# Antibody mutations at a STAS domain interface

The target is a STAS domain-containing protein from Comamonadaceae.

Target sequence: MPITLPLPARLTRDEVVTWVRSVQPQFQQAKEHAEPIQVDASALKQFDSSALAALLAVRREAQQQGVVFAGVVGMSATLRSLADVYGIDELLDEGREKPSAGR

Starting antibody Fv, numbered sequentially along each chain: VH: QVQLVQSGAEVKKPGSSVKVSCKASGGIFNILMIHWVRQAPGQGLEWMGGILILPDLIDYNQRFKGRVTITADESTSTAYMELSSLRSEDTAVYYCARVAFDPSSETLLEYWGQGTLVTVSS VL: DIVMTQTPLSLSVTPGQPASISCRSSQSLLDSGGRYRLHWYLQKPGQSPQLLIYFVSNRASGVPDRFSGSGSGTDFTLKISRVEAEDVGVYYCMQRKFGSTTFGQGTKLEIK

Folding the sequences together gives this model.
């Protein structure tokens, strides 16, 4: 059963750093209990492209700490379209490590 | 209004390197996807690579393996592409392009730089 | 890599007549969101490329409605219902995917 990180209703460039810092205790809990970490985007209503930076930061942190990244659930069509525009949609899929990171 | 301004034309000798800059202005975004595309004289478009500036996720066309380095400086809104070990076949116009998605209108917007001619000649 | 093949490579059209350009990919372009990640670009003579159509059928800002796109899977088509002199240039299809972004060879459109 994954540890779920809920996105807030608003996640723009003004909120991203604060939100990413705020989820560190839940990362520590996931690491200590060997539980996957998942992001729930269902509450997100207002965002810009920096929301993708937050999601990718969680993915990168999970990889660095050896925590399984169980992906992002509850993405709106608009947020999914943003990920698709940049071609990174598969990086956010449940259970994926990475399809192909650039070098 | 979003604008991409590239560095000026360069003439280079084989075996040297070139670094092209691409400065974005207007419309500040936390995530910027910037692609680099080149076009040799009379030829089609060739994708070279791209960067998501945050979180510095870089994707390269493997045809250039080891010769292309893409970097960015978020504080100046400037992306760079460096191509090393230049050959005459690298003579081309080099473009940068910025991809942005406007969530309020659900519209994809792309902005292209003016192009930078790099000529490689002995 | 995903290979993008355009046909024809060159097209000469009488003004006011329709034009059609085909793009075929070596693999399905379906993304995880149920869209096909196929885009069309126009490069007018002496200009930088510009986005024309994104996600198969969505016209970019300022693109006239005489331009339309269609297709699915691996087969995609750009249509111009009535070609105008300002439509001259090279048309490219492109797919964007982290790890394998590629352009088609281009289709040069000329006016008779």
């Amino acid at each position: 059963m994954p540890i779920t990180l809920p996105l807030p209703a608003r996640l723009t460039r003004d909120e991203v750093v604060t939100w990413v810092r705020s989820v560190q205790p839940q990362f520590q809990q996931a690491k200590e209990h060997a539980e996957p970490i998942q992001v729930d985007a269902s509450a997100l209503k207002q965002f810009d492209s920096s929301a993708l930076a937050a999601l990718l930061a969680v993915r990168r942190e999970a990889q660095q700490q050896g925590v399984v990244f169980a992906g992002v659930v509850g993405m709106s069509a608009t947020l999914r379209s943003l990920a698709d525009v940049y071609g990174i949609d598969e990086l956010l899929d449940e259970g994926r490590e990475k399809p192909s990171a650039g070098r | 209004q979003v604008q991409l301004v590239q560095s000026g034309a360069e003439v280079k000798k084989p075996g040297s390197s070139v670094k092209v800059s691409c400065k974005a202005s207007g419309g500040i975004f936390n995530i910027l996807m910037i692609h680099w595309v080149r076009q040799a004289p009379g030829q089609g478009l060739e994708w070279m690579g791209g960067i998501l500036i945050l979180p510095d996720l870089i994707d390269y066309n493997q045809r250039f393996k080891g010769r292309v380095t893409i970097t960015a400086d978020e504080s100046t809104s400037t992306a760079y592409m460096e191509l090393s070990s230049l050959r005459s076949e690298d003579t081309a116009v080099y473009y940068c392009a910025r991809v942005a998605f406007d969530p309020s209108s659900e519209t994809l917007l792309e902005y292209w730089g003016q192009g930078t001619l790099v000529t490689v000649s002995s | 890599d995903i290979v993008m093949t355009q046909t024809p490579l060159s097209l000469s059209v009488t003004p006011g007549q329709p034009a059609s350009i085909s793009c075929r990919s070596s693999q399905s372009l379906l993304d995880s969101g149920g869209r096909y990640r196929l885009h069309w670009y126009l490069q007018k003579p002496g200009q930088s490329p510009q986005l024309l159509i994104y996600f198969v059928s969505n016209r970019a800002s300022g693109v006239p409605d005489r331009f339309s796109g269609s297709g699915s899977g691996t087969d995609f088509t750009l249509k111009i219902s009535r070609v105008e002199a300002e439509d001259v240039g090279v048309y490219y299809c492109m797919q964007r995917k982290f790890g394998s972004t590629t352009f088609g060879q281009g289709t040069k459109l000329e006016i008779k």

All structures and binding changes here are computed predictions, unconfirmed by measurement.

## Design 1

What does heavy-chain N30G, in CDR-H1, do?

Result: Predicted binding is essentially unchanged, so the starting antibody remains the reference. Glycine gives up hydrogen bonds to target R13 and S50, while heavy-chain I53 gains packing on target A53, which may compensate.

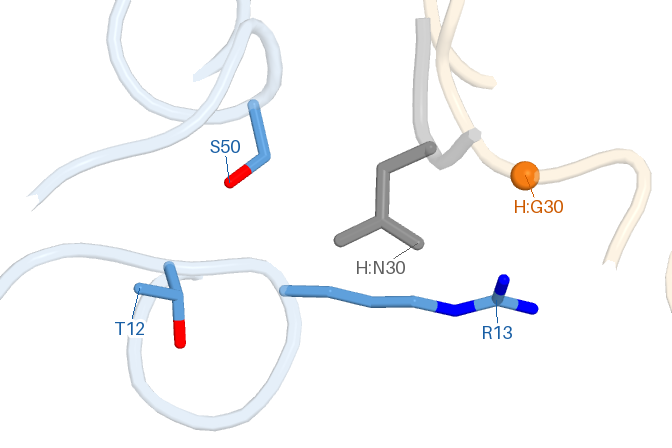
Heavy-chain N30G near target T12, R13 and S50, with the old side chain gray, the new orange and target residues blue. The close-ups each come from a single predicted structure, whose polar contacts are dashed; the discussion ignores those that don't recur across predictions.

## Design 2

How do light-chain G33N and R35W, both in CDR-L1, fare together?

Result: Predicted affinity falls, and neither is kept. In the reference, light-chain G33 grazes target R80 and D84, and light-chain R35 hydrogen-bonds to target S81. Tryptophan may suit this polar patch poorly, but the variant cannot be placed reliably, and either mutation could be responsible.

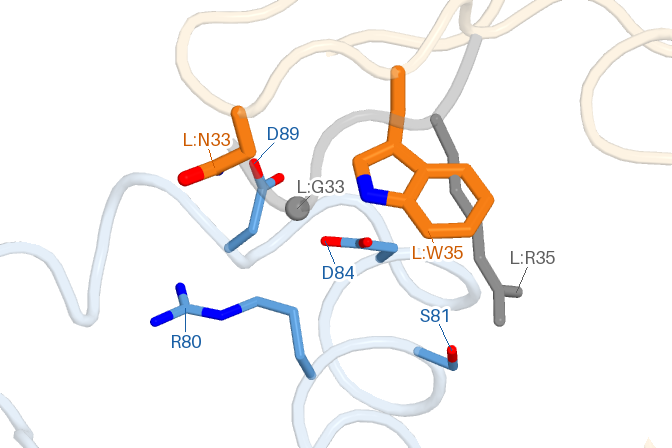
Light-chain G33N and R35W, overlaid on the reference pose, near target R80, S81, D84 and D89.

## Design 3

What follows from heavy-chain M33V in CDR-H1 plus I58E in CDR-H2?

Result: Predicted affinity holds level, and the reference stands. Valine preserves methionine's packing against target Y86, while glutamate loses isoleucine's faint contact with the target's C-terminal tail. The antibody shifts, and heavy-chain E74 gains a salt bridge to target R13.

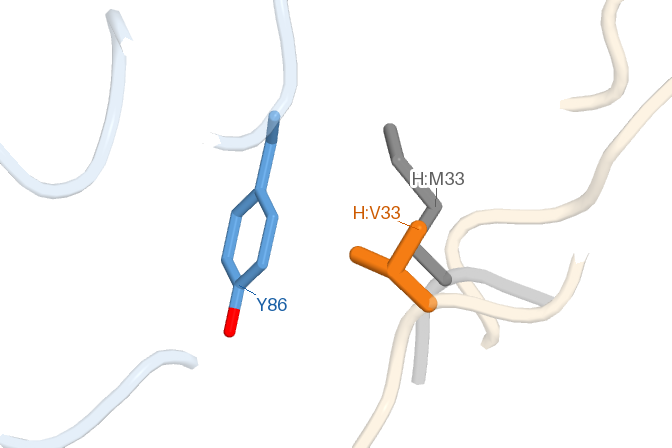
Heavy-chain M33V beside target Y86.

## Design 4

Does heavy-chain L52I, in CDR-H2, matter?

Result: It makes little predicted difference and is not kept. Leucine rests against target Y86, whereas isoleucine only brushes Y86 and I88, suggesting that close packing here is dispensable.

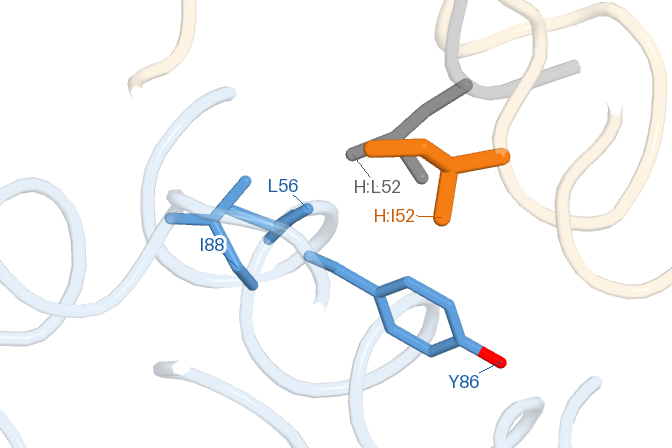
Heavy-chain L52I near target L56, Y86 and I88.

## Design 5

What happens with heavy-chain P103L, in CDR-H3?

Result: The modelled interface improves, and this becomes the reference. Proline packs only against target F47; leucine also reaches D48, T78 and L82, probably filling this partly hydrophobic patch better. Light-chain S32 also gains a hydrogen bond to target D93.

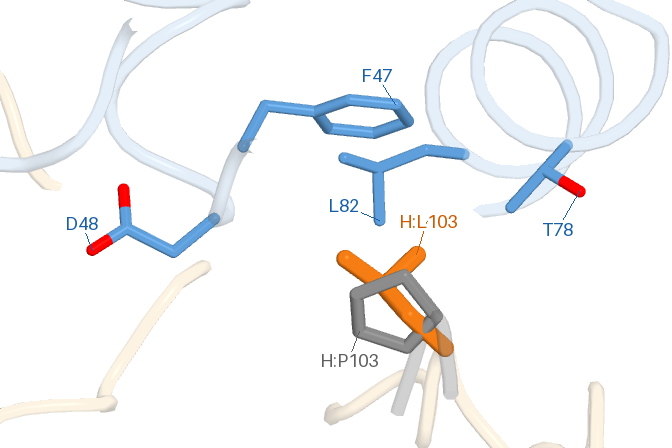
Heavy-chain P103L among target F47, D48, T78 and L82.

## Design 6

How does the antibody respond to heavy-chain F101N in CDR-H3 with light-chain R35L in CDR-L1?

Result: Predicted binding is far weaker, and both are dropped. The mutations remove an aromatic ring lying against target S81, L82 and V85, and arginine's hydrogen bond to S81. Lost hydrophobic cover on this helix is a plausible cause, but the variant's pose is uncertain and neither mutation is tested alone.

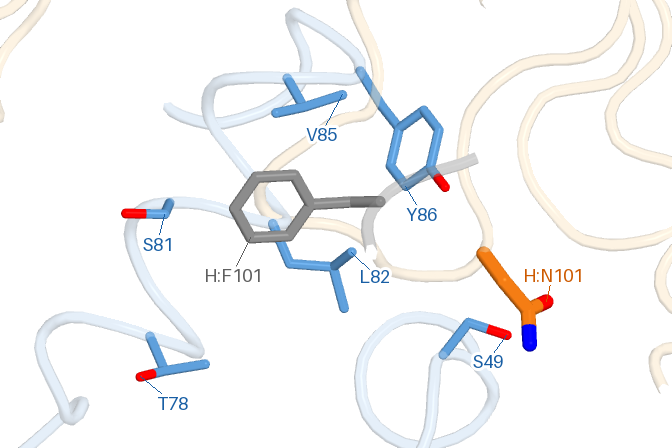
Heavy-chain F101N, overlaid on the reference pose, near target S81, L82 and V85.

## Design 7

What comes of heavy-chain L57D in CDR-H2 and light-chain K97D in CDR-L3?

Result: This is a poorer predicted binder, so the reference stays. Heavy-chain D57 loses leucine's packing on target L56. Light-chain D97 bridges to target K98, but puts negative charge beside target E90, lysine's former salt-bridge partner. The pose shifts and other contacts lapse, including heavy-chain E106's hydrogen bond to target T78. Repulsion and lost packing may both contribute.

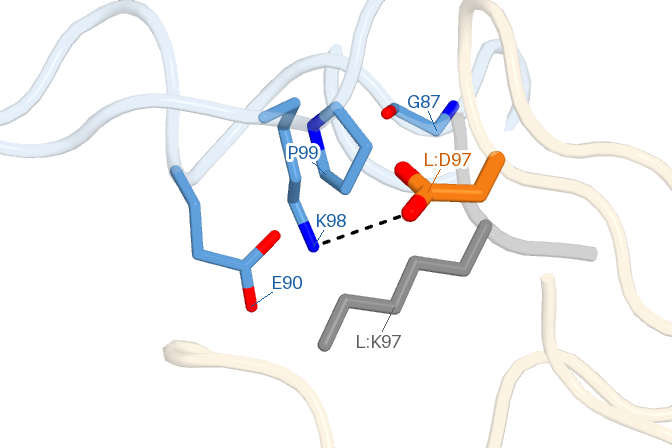
Light-chain K97D near target G87, E90, K98 and P99.

## Design 8

What is the effect of light-chain D31T, in CDR-L1?

Result: Predicted affinity rises, making this the reference. Threonine keeps aspartate's packing against target D84 and replaces a like-charge pairing with a hydrogen bond, probably relieving repulsion. Heavy-chain I53 also settles against target A53, L56 and Y86, as heavy-chain L52 loses its Y86 packing.

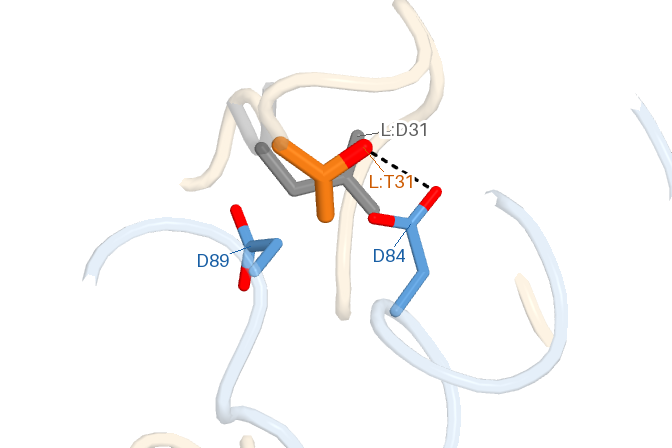
Light-chain D31T beside target D84 and D89.

## Design 9

Does heavy-chain L54V, in CDR-H2, change anything?

Result: Predicted binding stays about the same, and the reference is retained. Leucine has no consistent contact here, and valine merely skims target A53. Heavy-chain I31, L52 and P55 gain packing while I53 loses it, perhaps an even trade.

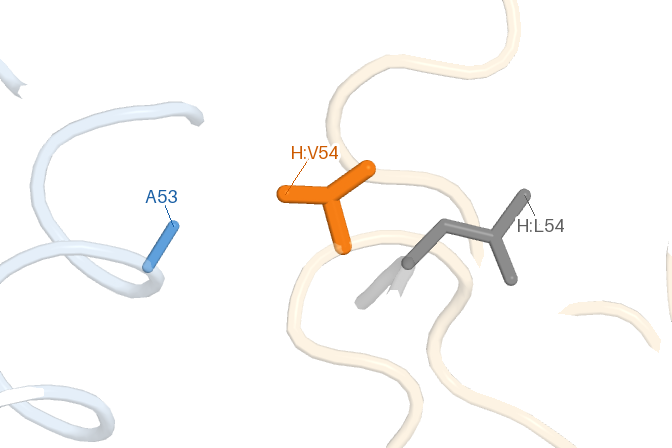
Heavy-chain L54V beside target A53.

## Design 10

How do heavy-chain P55A in CDR-H2 and L108V in CDR-H3 perform?

Result: The pair is expected to help, and both enter the reference. Where proline has no stable contact, alanine packs against target A53 and L56 and makes a backbone hydrogen bond with R60. Valine retains leucine's contact with target V85, while heavy-chain I53 loses its packing. Removing proline may let the loop settle, although the mutations' contributions cannot be separated.

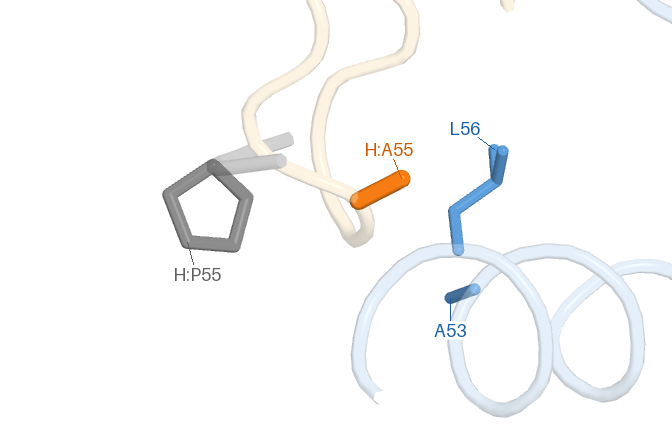
Heavy-chain P55A near target A53 and L56, with the earlier antibody overlaid on the variant's pose.

## Design 11

What does heavy-chain I31D, in CDR-H1, bring?

Result: Predicted affinity hardly moves, so the reference stands. Isoleucine's packing on target S49 and S50 gives way to a salt bridge with R13, a hydrogen bond to S49 and a backbone hydrogen bond with Y86. Repulsion from target D48 and lost packing between heavy-chain V99 and target Y86 may offset these gains.

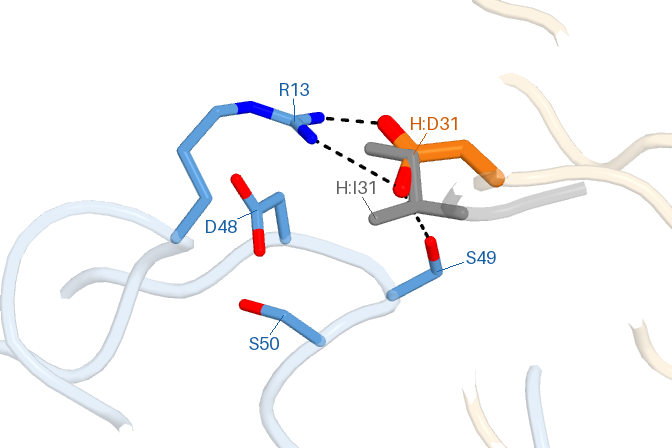
Heavy-chain I31D among target R13, D48, S49 and S50.

## Design 12

What about heavy-chain L54W in CDR-H2 with light-chain R37K in CDR-L1?

Result: The modelled interface deteriorates, and neither is kept. Tryptophan maintains packing on target S50, and lysine maintains the salt bridge to target D89. However, light-chain S32 loses its hydrogen bonds and packing with D89, which new packing from light-chain T31 may not repay. Either mutation could be the cause.

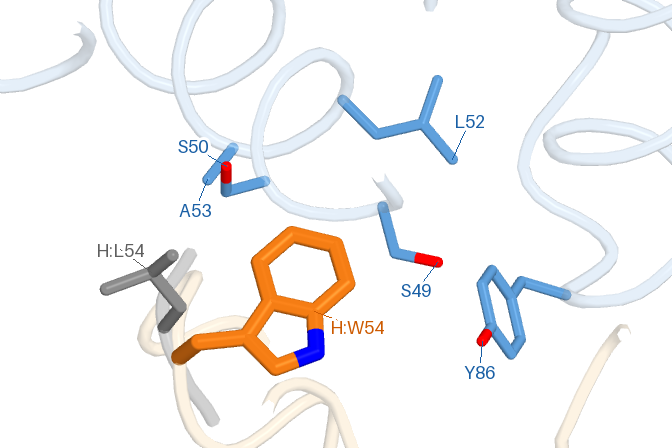
Heavy-chain L54W near target S49, S50, A53 and Y86.

## Design 13

How does light-chain R35K, in CDR-L1, compare?

Result: It is a comparable predicted binder and is not adopted. Lysine loses arginine's packing on target S81 but keeps the hydrogen bond, suggesting that either long, positive side chain serves.

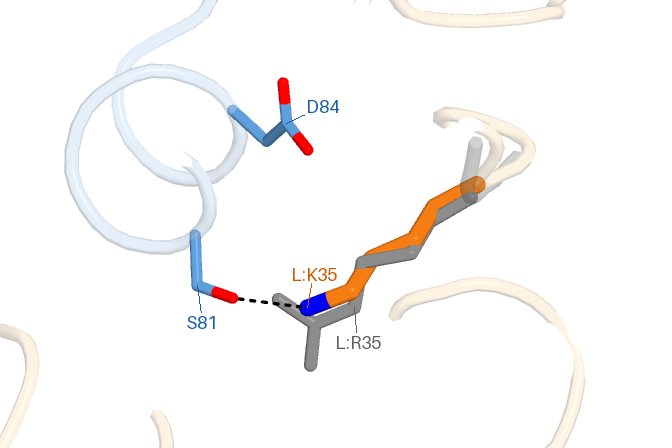
Light-chain R35K beside target S81 and D84.

## Design 14

What happens when heavy-chain I31D and L54V are combined?

Result: Predicted binding is stronger, and this becomes the reference. Aspartate again trades packing for polar bonds to target R13, S49 and Y86, now without the close approach to D48. Valine covers target S49, S50 and A53, where leucine meets only S50. Light-chain R37 gains a salt bridge to target E90, though heavy-chain A55, V99 and L103 shed some packing.

Each mutation alone is neutral in the predictions, L54V on an earlier reference. Together they may work because valine supplies packing that aspartate surrenders.

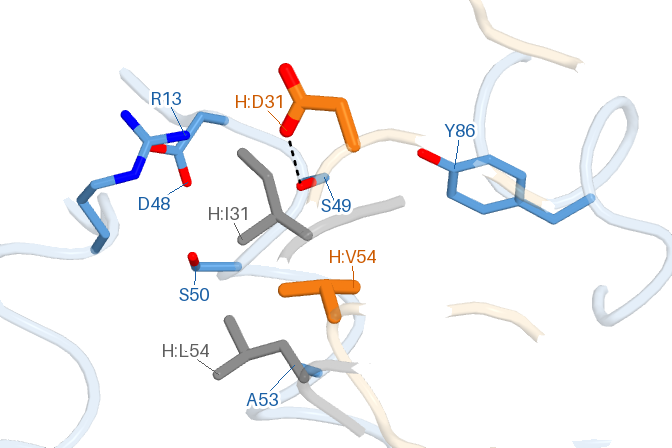
Heavy-chain I31D and L54V near target R13, D48, S49, S50, A53 and Y86.

## Design 15

What does heavy-chain E106L, in CDR-H3, do?

Result: Predicted affinity is similar, and the reference is unchanged. Leucine cannot make glutamate's hydrogen bond to target T78. Heavy-chain L103 and light-chain R96 also lose contacts, possibly balanced by new ones from light-chain G33 and R35 to target D84.

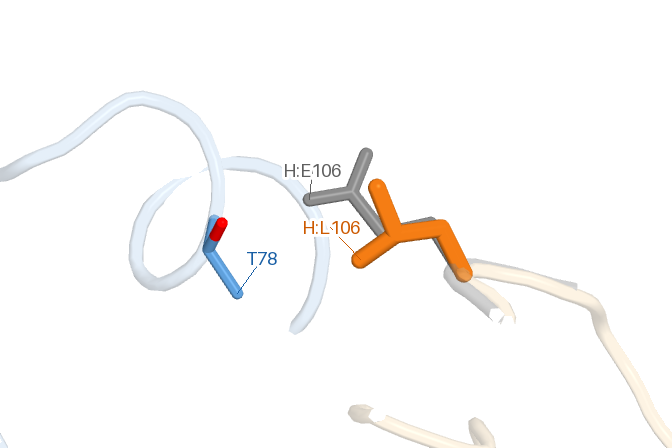
Heavy-chain E106L beside target T78.

## What this target wants

Design 14 is the best overall, with far stronger predicted binding than the start. It carries heavy-chain I31D, L54V, P55A, P103L and L108V, plus light-chain D31T.

Its sequence: VH: QVQLVQSGAEVKKPGSSVKVSCKASGGIFNDLMIHWVRQAPGQGLEWMGGILIVADLIDYNQRFKGRVTITADESTSTAYMELSSLRSEDTAVYYCARVAFDLSSETVLEYWGQGTLVTVSS VL: DIVMTQTPLSLSVTPGQPASISCRSSQSLLTSGGRYRLHWYLQKPGQSPQLLIYFVSNRASGVPDRFSGSGSGTDFTLKISRVEAEDVGVYYCMQRKFGSTTFGQGTKLEIK

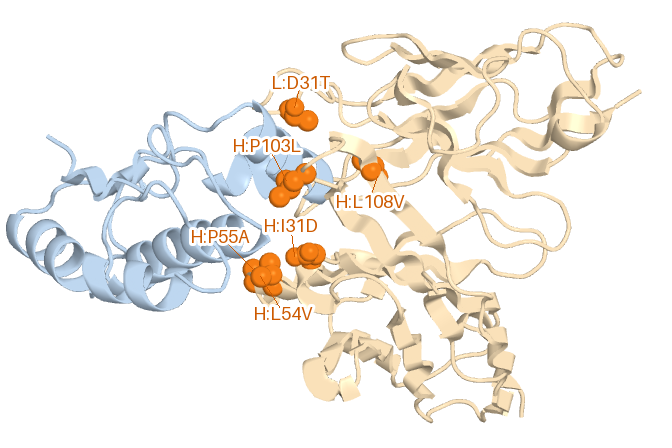
The whole complex, with the target pale blue, the antibody pale orange and side chains that differ from the start as orange spheres.

The predictions favor hydrophobic heavy-chain residues over target F47, L82 and V85: aromatic F101 and aliphatic L103 and V108. Near target S49, S50 and A53, they favor compact heavy-chain V54 and A55, with heavy-chain D31 accompanying V54 and reaching target R13.

Facing acidic target D84, D89 and E90, they favor neutral hydrogen-bonding groups at light-chain 31 and 32, and positive charges at light-chain 35, 37 and 97.

They disfavor negative charge beside that acidic stretch. On the less certain evidence of paired mutations, they also argue against small polar residues at heavy-chain 57 or 101, a bulky ring at heavy-chain 54, hydrophobic residues at light-chain 35, and disturbing light-chain S32's bonds to target D89.